Changes to a minibinder against ribosomal protein uS9

The binder covered a stretch of β-sheet and neighbouring loops on bacterial small ribosomal subunit protein uS9, a surface mixing nonpolar, polar and basic side chains.

Target sequence: MADRQQYYGTGRRKSSTARVFLRPGKGEIKVNNRALEDYFGRETSCMIVRQPLETVDVIGKFDIYATVVGGGISGQAGAVRLGIARALVAYDEHDLAEDAEPNPNSFRRKLRARGLLTRDSRRVERKKVGLHKARRATQYSKR

Starting three-helix binder: GEAIEAMIQRLLEVFGPESLPEFREAVENLRAIGESEAEILAFLMEAYEAGREEAEAEAEEENQ

A model of the two together, with the target as the first chain:
């Protein structure tokens, strides 16, 4: 019974892919078998990874092991973040009846409100690719 | 397994040969956590799709 308290989530951002494993614990976060701060190095990336945990107020309550490949550091941080968010939802929903009433305080609702359950919005760069690169247009701000 | 190694070679075509240690380390990390060969292969296939989607988006952007 206790051995089945592990939850999984995957995340993708640009060319980065993460697989996240989550179990109740004491707040240890490892990425590619390194401490979070050792792997990413930048505080901003570490903060991005922690966002789902802060959003649902579970800092210190789970041990998290993430494996991430592809892309650069910022894409990898985003992929891990989405994987954590999805694993948290799996945890929160694993014991709910399928016809349970909606919960406005569910992890899914809180995480969705912050945009943490959405794989990145495809950004269309085409409007910049035409000869429009001359900083155009209506207003040019170069400060 | 052989399927995993074949998938890694496909990944190098997308991410470049310098990425080999990254994918091999990821496979070993997932094995250490206890994931099956099939689960590891699925992860690598998803990574391949992510790399291909990004490369295709860049090509579409250039042509449109």
């Amino acid at each position: 019974m206790a051995d089945r308290q592990q939850y999984y989530g995957t995340g993708r951002r640009k060319s980065s892919t993460a697989r996240v494993f989550l179990r109740p614990g004491k707040g240890e976060i490892k990425v590619n078998n390194r401490a979070l701060e050792d792997y990413f190095g930048r505080e901003t990336s570490c903060m991005i990874v922690r966002q789902p945990l802060e959003t649902v107020d579970v800092i210190g309550k789970f041990d998290i092991y993430a494996t991430v490949v592809g892309g650069g550091i910022s894409g990898q941080a985003g992929a891990v973040r989405l994987g954590i968010a999805r694993a948290l939802v799996a945890y929160d929903e694993h014991d709910l009846a399928e016809d349970a009433e909606p919960n406005p305080n569910s992890f899914r609702r809180k995480l969705r409100a912050r945009g943490l359950l959405t794989r990145d919005s495809r950004r269309v760069e085409r409007k910049k690719v035409g000869l429009h690169k001359a900083r155009r247009a209506t207003q040019y701000s170069k400060r | 397994g052989e399927a995993i190694e074949a998938m890694i070679q496909r990944l190098l075509e997308v991410f470049g040969p310098e990425s080999l240690p990254e994918f091999r380390e990821a496979v070993e990390n997932l094995r250490a956590i206890g994931e099956s060969e099939a689960e590891i292969l699925a992860f690598l296939m998803e990574a391949y799709e992510a790399g291909r989607e990004e490369a295709e988006a860049e090509a579409e952007e250039e042509n449109q």

All structures and outcomes were computed, and none was measured in a lab. Each candidate was made from the best design so far.

1. The changes were E22P, A26I, E54L and E60I. E22, in helix 2, had hydrogen-bonded to target G70 and Q76, while E54 had touched target K14 and S15. Predicted binding was sharply reduced, with no reliable pose. Proline could not keep those bonds and may have distorted the helix.

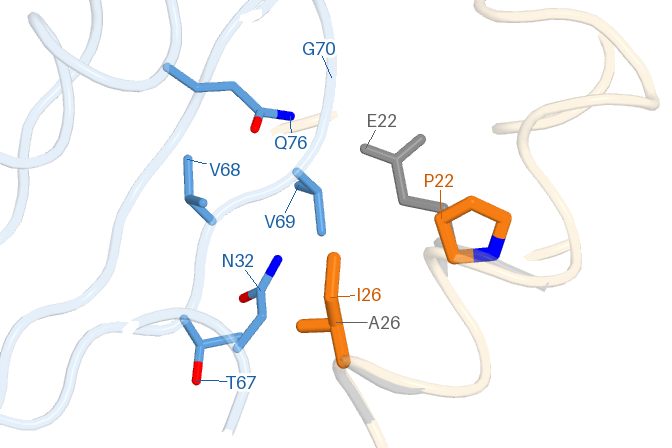
E22P and A26I overlaid on the earlier pose, with old side chains gray, new ones orange and target residues, including V69, G70 and Q76, blue. These views use one predicted model apiece and draw its polar contacts as dashes; the text follows the consensus of the predictions, so the two can differ.

2. This candidate combined I33W, E46H and E54Y. I33 had rested on target Y65, and E46 on target R12 and T17. The variant was predicted to bind far less strongly. Its placement was uncertain; bulkier rings and lost negative charge were both plausible causes.

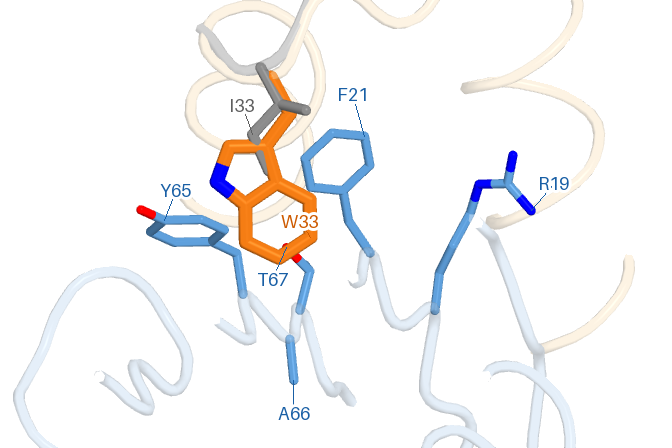
I33W overlaid near target R19, F21 and Y65.

3. Next came F15L, E53K and A57S. F15 had touched target S15 and G70, and E53 had formed salt bridges with target R12 and R119. On this prediction, binding became much weaker. No dependable pose emerged, perhaps because lysine repelled those arginines.

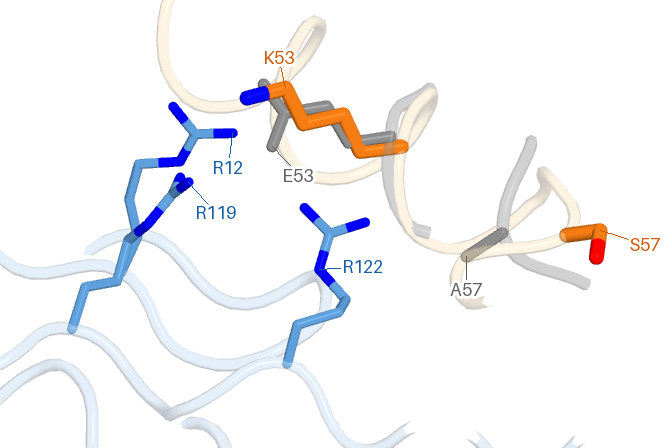
E53K and A57S overlaid near target R12, R119 and R122.

4. A26L accompanied E46D and E49K. A26 had grazed target T67 and V69, and both glutamates had lain by target R12. The binder was expected to grip far more loosely than the start. It found no clear pose; leucine may have crowded the sheet, or lysine opposed the arginine.

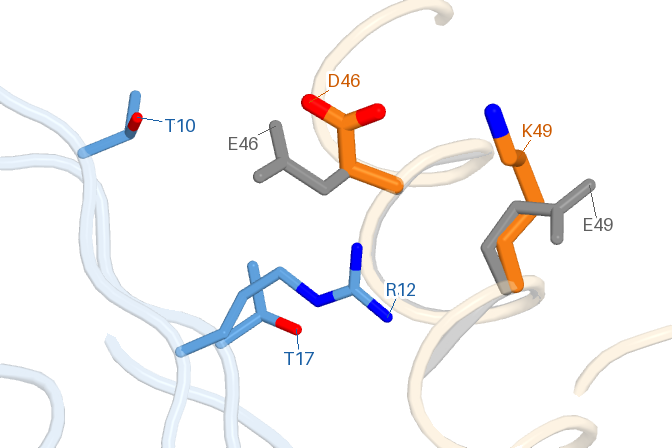
E46D and E49K overlaid near target T10, R12 and T17.

5. A26L and E49K recurred with E35Y and E61D. Loop residue E35 had paired with target R19. I read the prediction as a large loss for binding. With placement unresolved, the missing salt bridge could not be separated from the repeated changes.

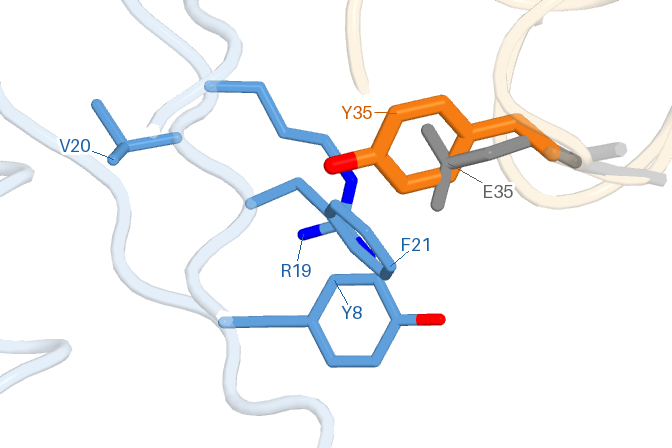
E35Y overlaid near target Y8, R19 and F21.

6. Helix 3 received A47K, E49A, E53S and E54D. A47 had lightly touched target T17 and V69. Computed binding fell steeply, leaving no trustworthy pose. Lysine was possibly too long for that space, and acidic partners for target R12 were also removed.

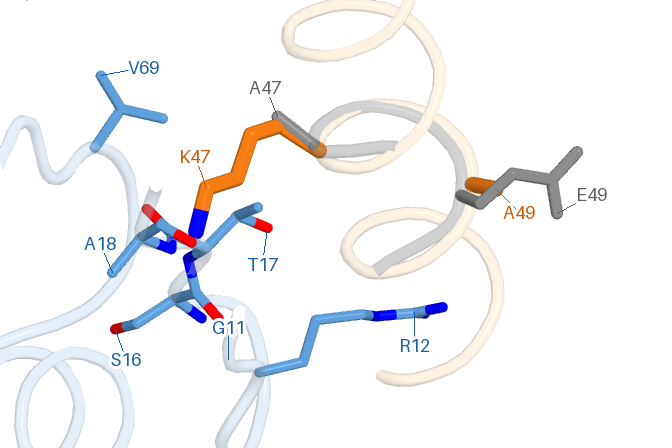
A47K and E49A overlaid near target R12, T17 and V69.

7. Helix 2 received E22V, F23R and E25V. E22 and F23 had lain against target V69, and E25 had paired with target R34. The modelled variant bound much less strongly. It could not be placed reliably; arginine probably made a poor neighbour for the target's nonpolar valine. The start remained the best design so far.

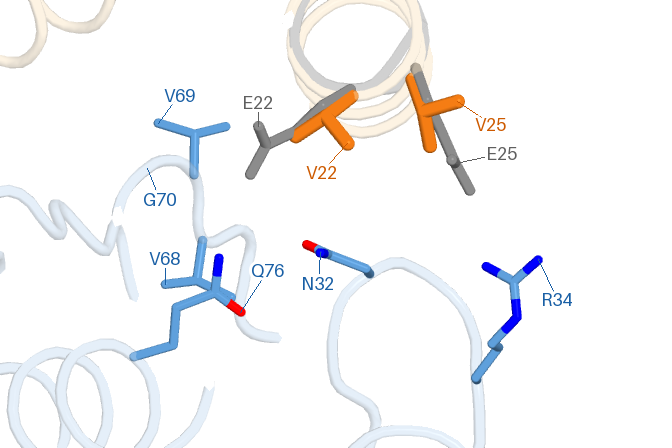
E22V and E25V overlaid near target R34, V69 and Q76.

8. The changes were F15Y, N29Q and I33H. F15 had met target S15 and G70, N29 had skimmed target N32, N33 and T67, and I33 had touched target Y65. On this prediction, binding became stronger, and all three were carried forward. Y15 hydrogen-bonded to the target's S15 backbone. Q29 settled against its neighbours and hydrogen-bonded to target T67. H33 contacted target F21 and Y65 and hydrogen-bonded to target R23. Added reach and polar groups likely helped, though no change was isolated.

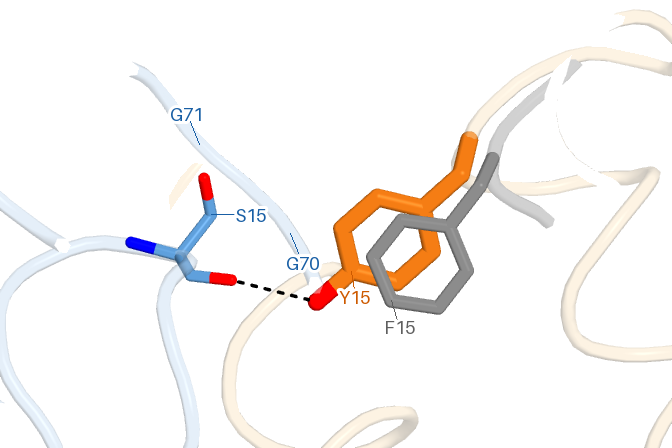
F15Y beside target S15, G70 and G71.

9. S19R, A42E and E60A replaced residues without lasting target contacts. The binder was expected to grip about as tightly as the best design so far, and the changes were not kept. The new arginine hydrogen-bonded to the target's G71 backbone, but helix 3 lost salt bridges to target R12 and R119, possibly cancelling the benefit.

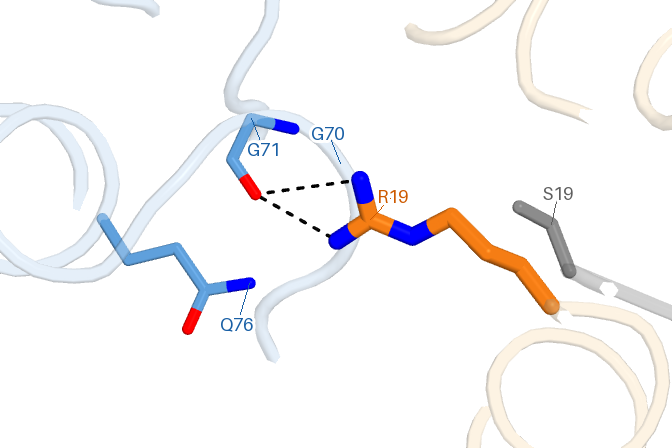
S19R beside target G70, G71 and Q76.

10. This candidate carried H33K, E35L, A47T and E60A. H33 had engaged target F21, R23 and Y65, and E35 target R19 and F21. I took the prediction as a heavy loss for binding. The pose shifted, and neither K33 nor L35 held contact. Repulsion between lysine and target R23 may have contributed.

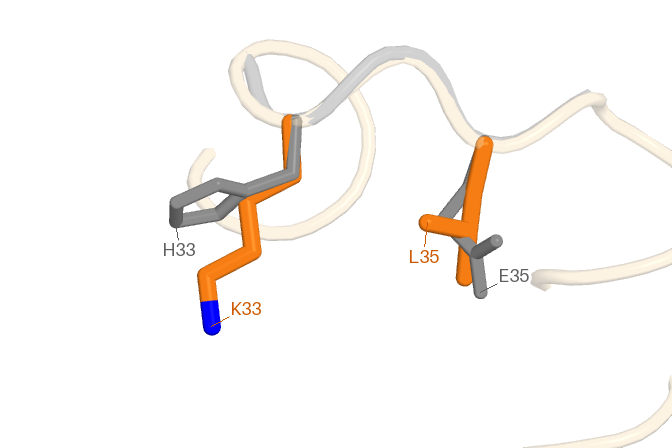
H33K and E35L, with the old binder laid onto the new pose.

11. Q29N came with E35A, G51I and Q64H. Q29 had contacted target N32, N33 and T67, and G51 had brushed target S15. Predicted binding was greatly reduced. In a shifted pose, N29 still hydrogen-bonded to target T67 but lost its packing, and A35 scarcely reached target R19 and F21. The shorter side chains seemed to leave the interface underfilled.

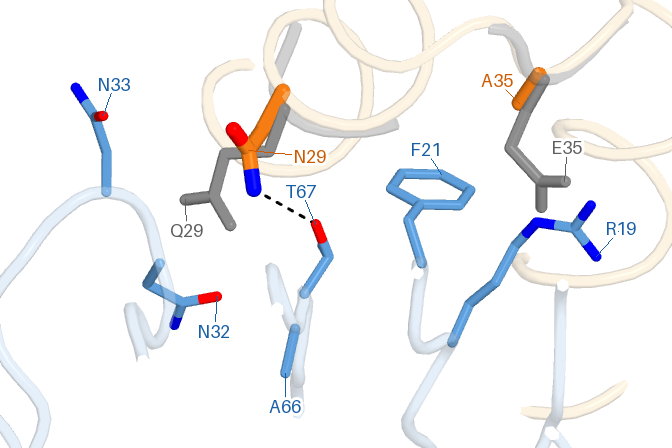
Q29N and E35A overlaid near target R19, F21 and T67.

12. The changes were E49P, A50V, E53R and E60D. E49 and E53 had paired with target R12, and A50 had sat against target S15. The variant was predicted to bind far less strongly. It took a different pose, with P49 against target G115. Proline within helix 3 and the reversed charge were likely causes.

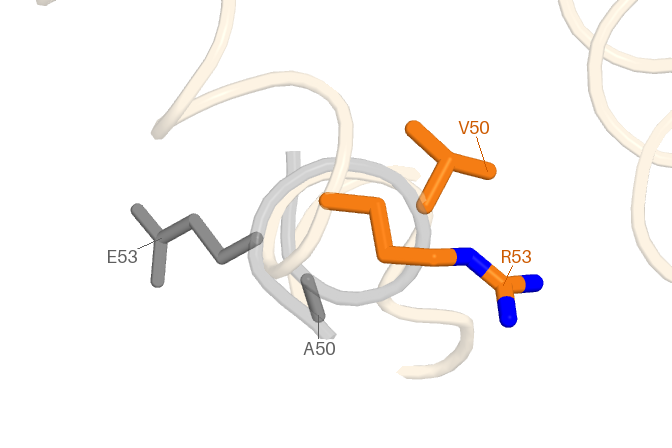
E53R and A50V, with the old binder laid onto the new pose.

13. A32G, H33F, A47T and E60A came together. H33 had lain on target F21 and Y65, and A47 near target T17 and V69. On this prediction, binding was about the same, so candidate 8 stayed. F33 kept the aromatic contacts without the hydrogen bond to target R23, while T47 gained one to target T17. Salt bridges from binder E49 and E53 also lapsed, so gains and losses may have balanced.

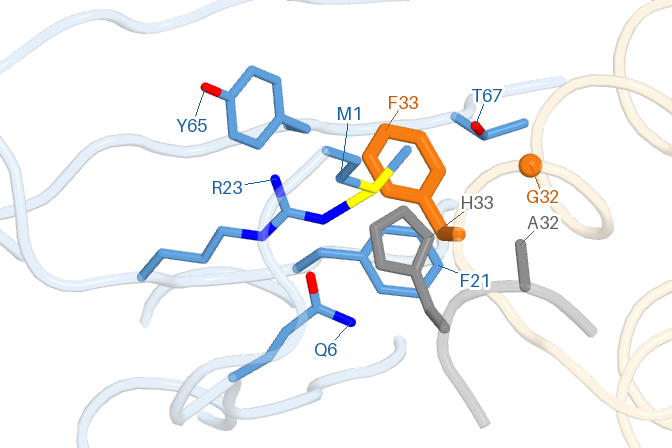
H33F and A32G beside target F21, R23 and Y65.

14. Next were Q29L, F43L, E46I and Q64K. F43 had covered target T17, A18, R19 and V69, while Q29 had bonded to target T67 and E46 to target R12. The binder was expected to grip much more loosely, and no convincing pose formed. Aliphatic side chains presumably replaced neither the broad ring nor the polar bonds.

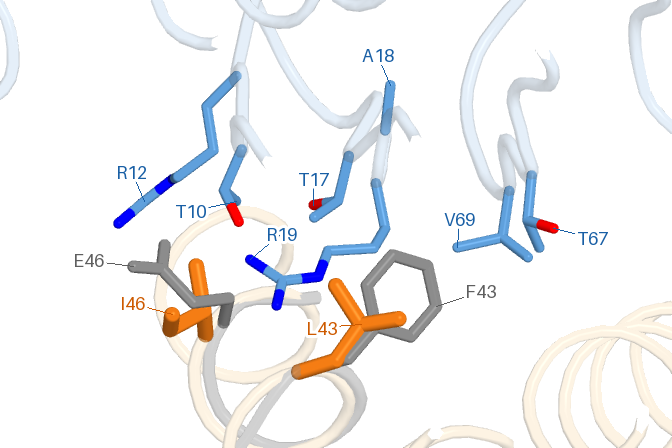
F43L and E46I overlaid near target R12, T17, R19 and V69.

15. This candidate combined M7Q, E25D, E35L and A47T. M7 and E25 had lacked persistent contacts, E35 had paired with target R19, and A47 had grazed target T17 and V69. I read the prediction as a gain for binding, and all four were kept. L35 nestled against target Y8 and F21, T47 hydrogen-bonded to target T17 and touched target V69, and binder E46 moved its salt bridge from target R12 to R19. The benefit apparently depended on context, since E35L and A47T had also been in candidate 10, alongside H33K.

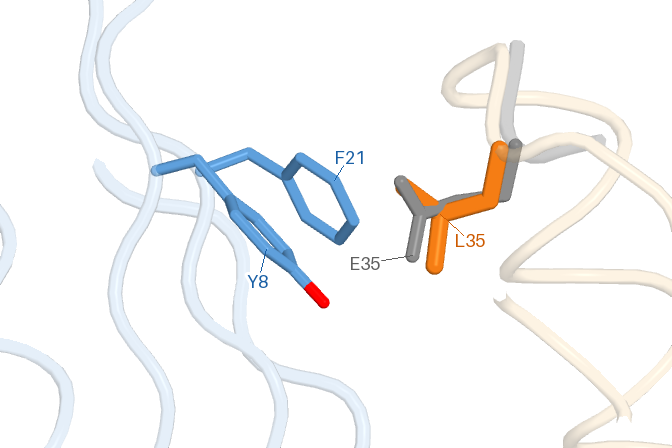
E35L overlaid near target Y8 and F21.

16. D25E, Q29N, H33I and T47A restored starting residues. Q29 had hydrogen-bonded to target T67, H33 to target Q6 and R23, and T47 to target T17. Computed binding was sharply reduced. The pose shifted and those bonds disappeared, which a salt bridge from E25 to target R34 apparently could not offset.

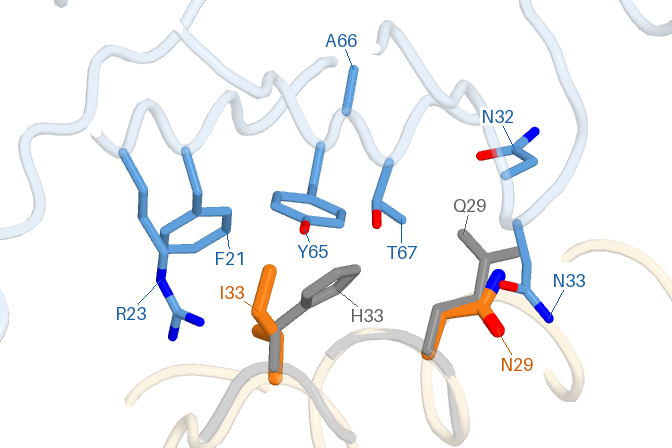
H33I and Q29N beside target F21, R23, Y65 and T67.

Candidate 15 was best overall, with a confidently modelled interface and far better predicted binding than the start. It carried M7Q, F15Y, E25D, N29Q, I33H, E35L and A47T.

Final sequence: GEAIEAQIQRLLEVYGPESLPEFRDAVEQLRAHGLSEAEILAFLMETYEAGREEAEAEAEEENQ

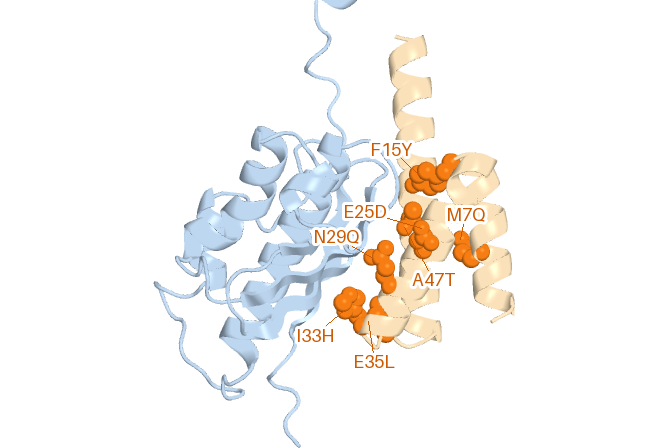
The final complex, with the target pale blue, the binder pale orange and side chains that differ from the start as orange spheres.

The predictions favored side chains that both packed and hydrogen-bonded: tyrosine at binder position 15 by target S15, glutamine at 29 by target T67, histidine at 33 among target F21, R23 and Y65, and threonine at 47 by target T17. Phenylalanine at 33 was tolerated in one combination. Binder F23, L30, L35 and F43 supplied nonpolar cover for the sheet, E22 held the target's G70 backbone, and E46 and E53 paired with target arginines. Because changes came in groups, these preferences remained inferences. The predictions disfavored candidates with helical prolines, positive charges facing target arginines, bulky residues at 26 or 47, or smaller ones at 29 or 43.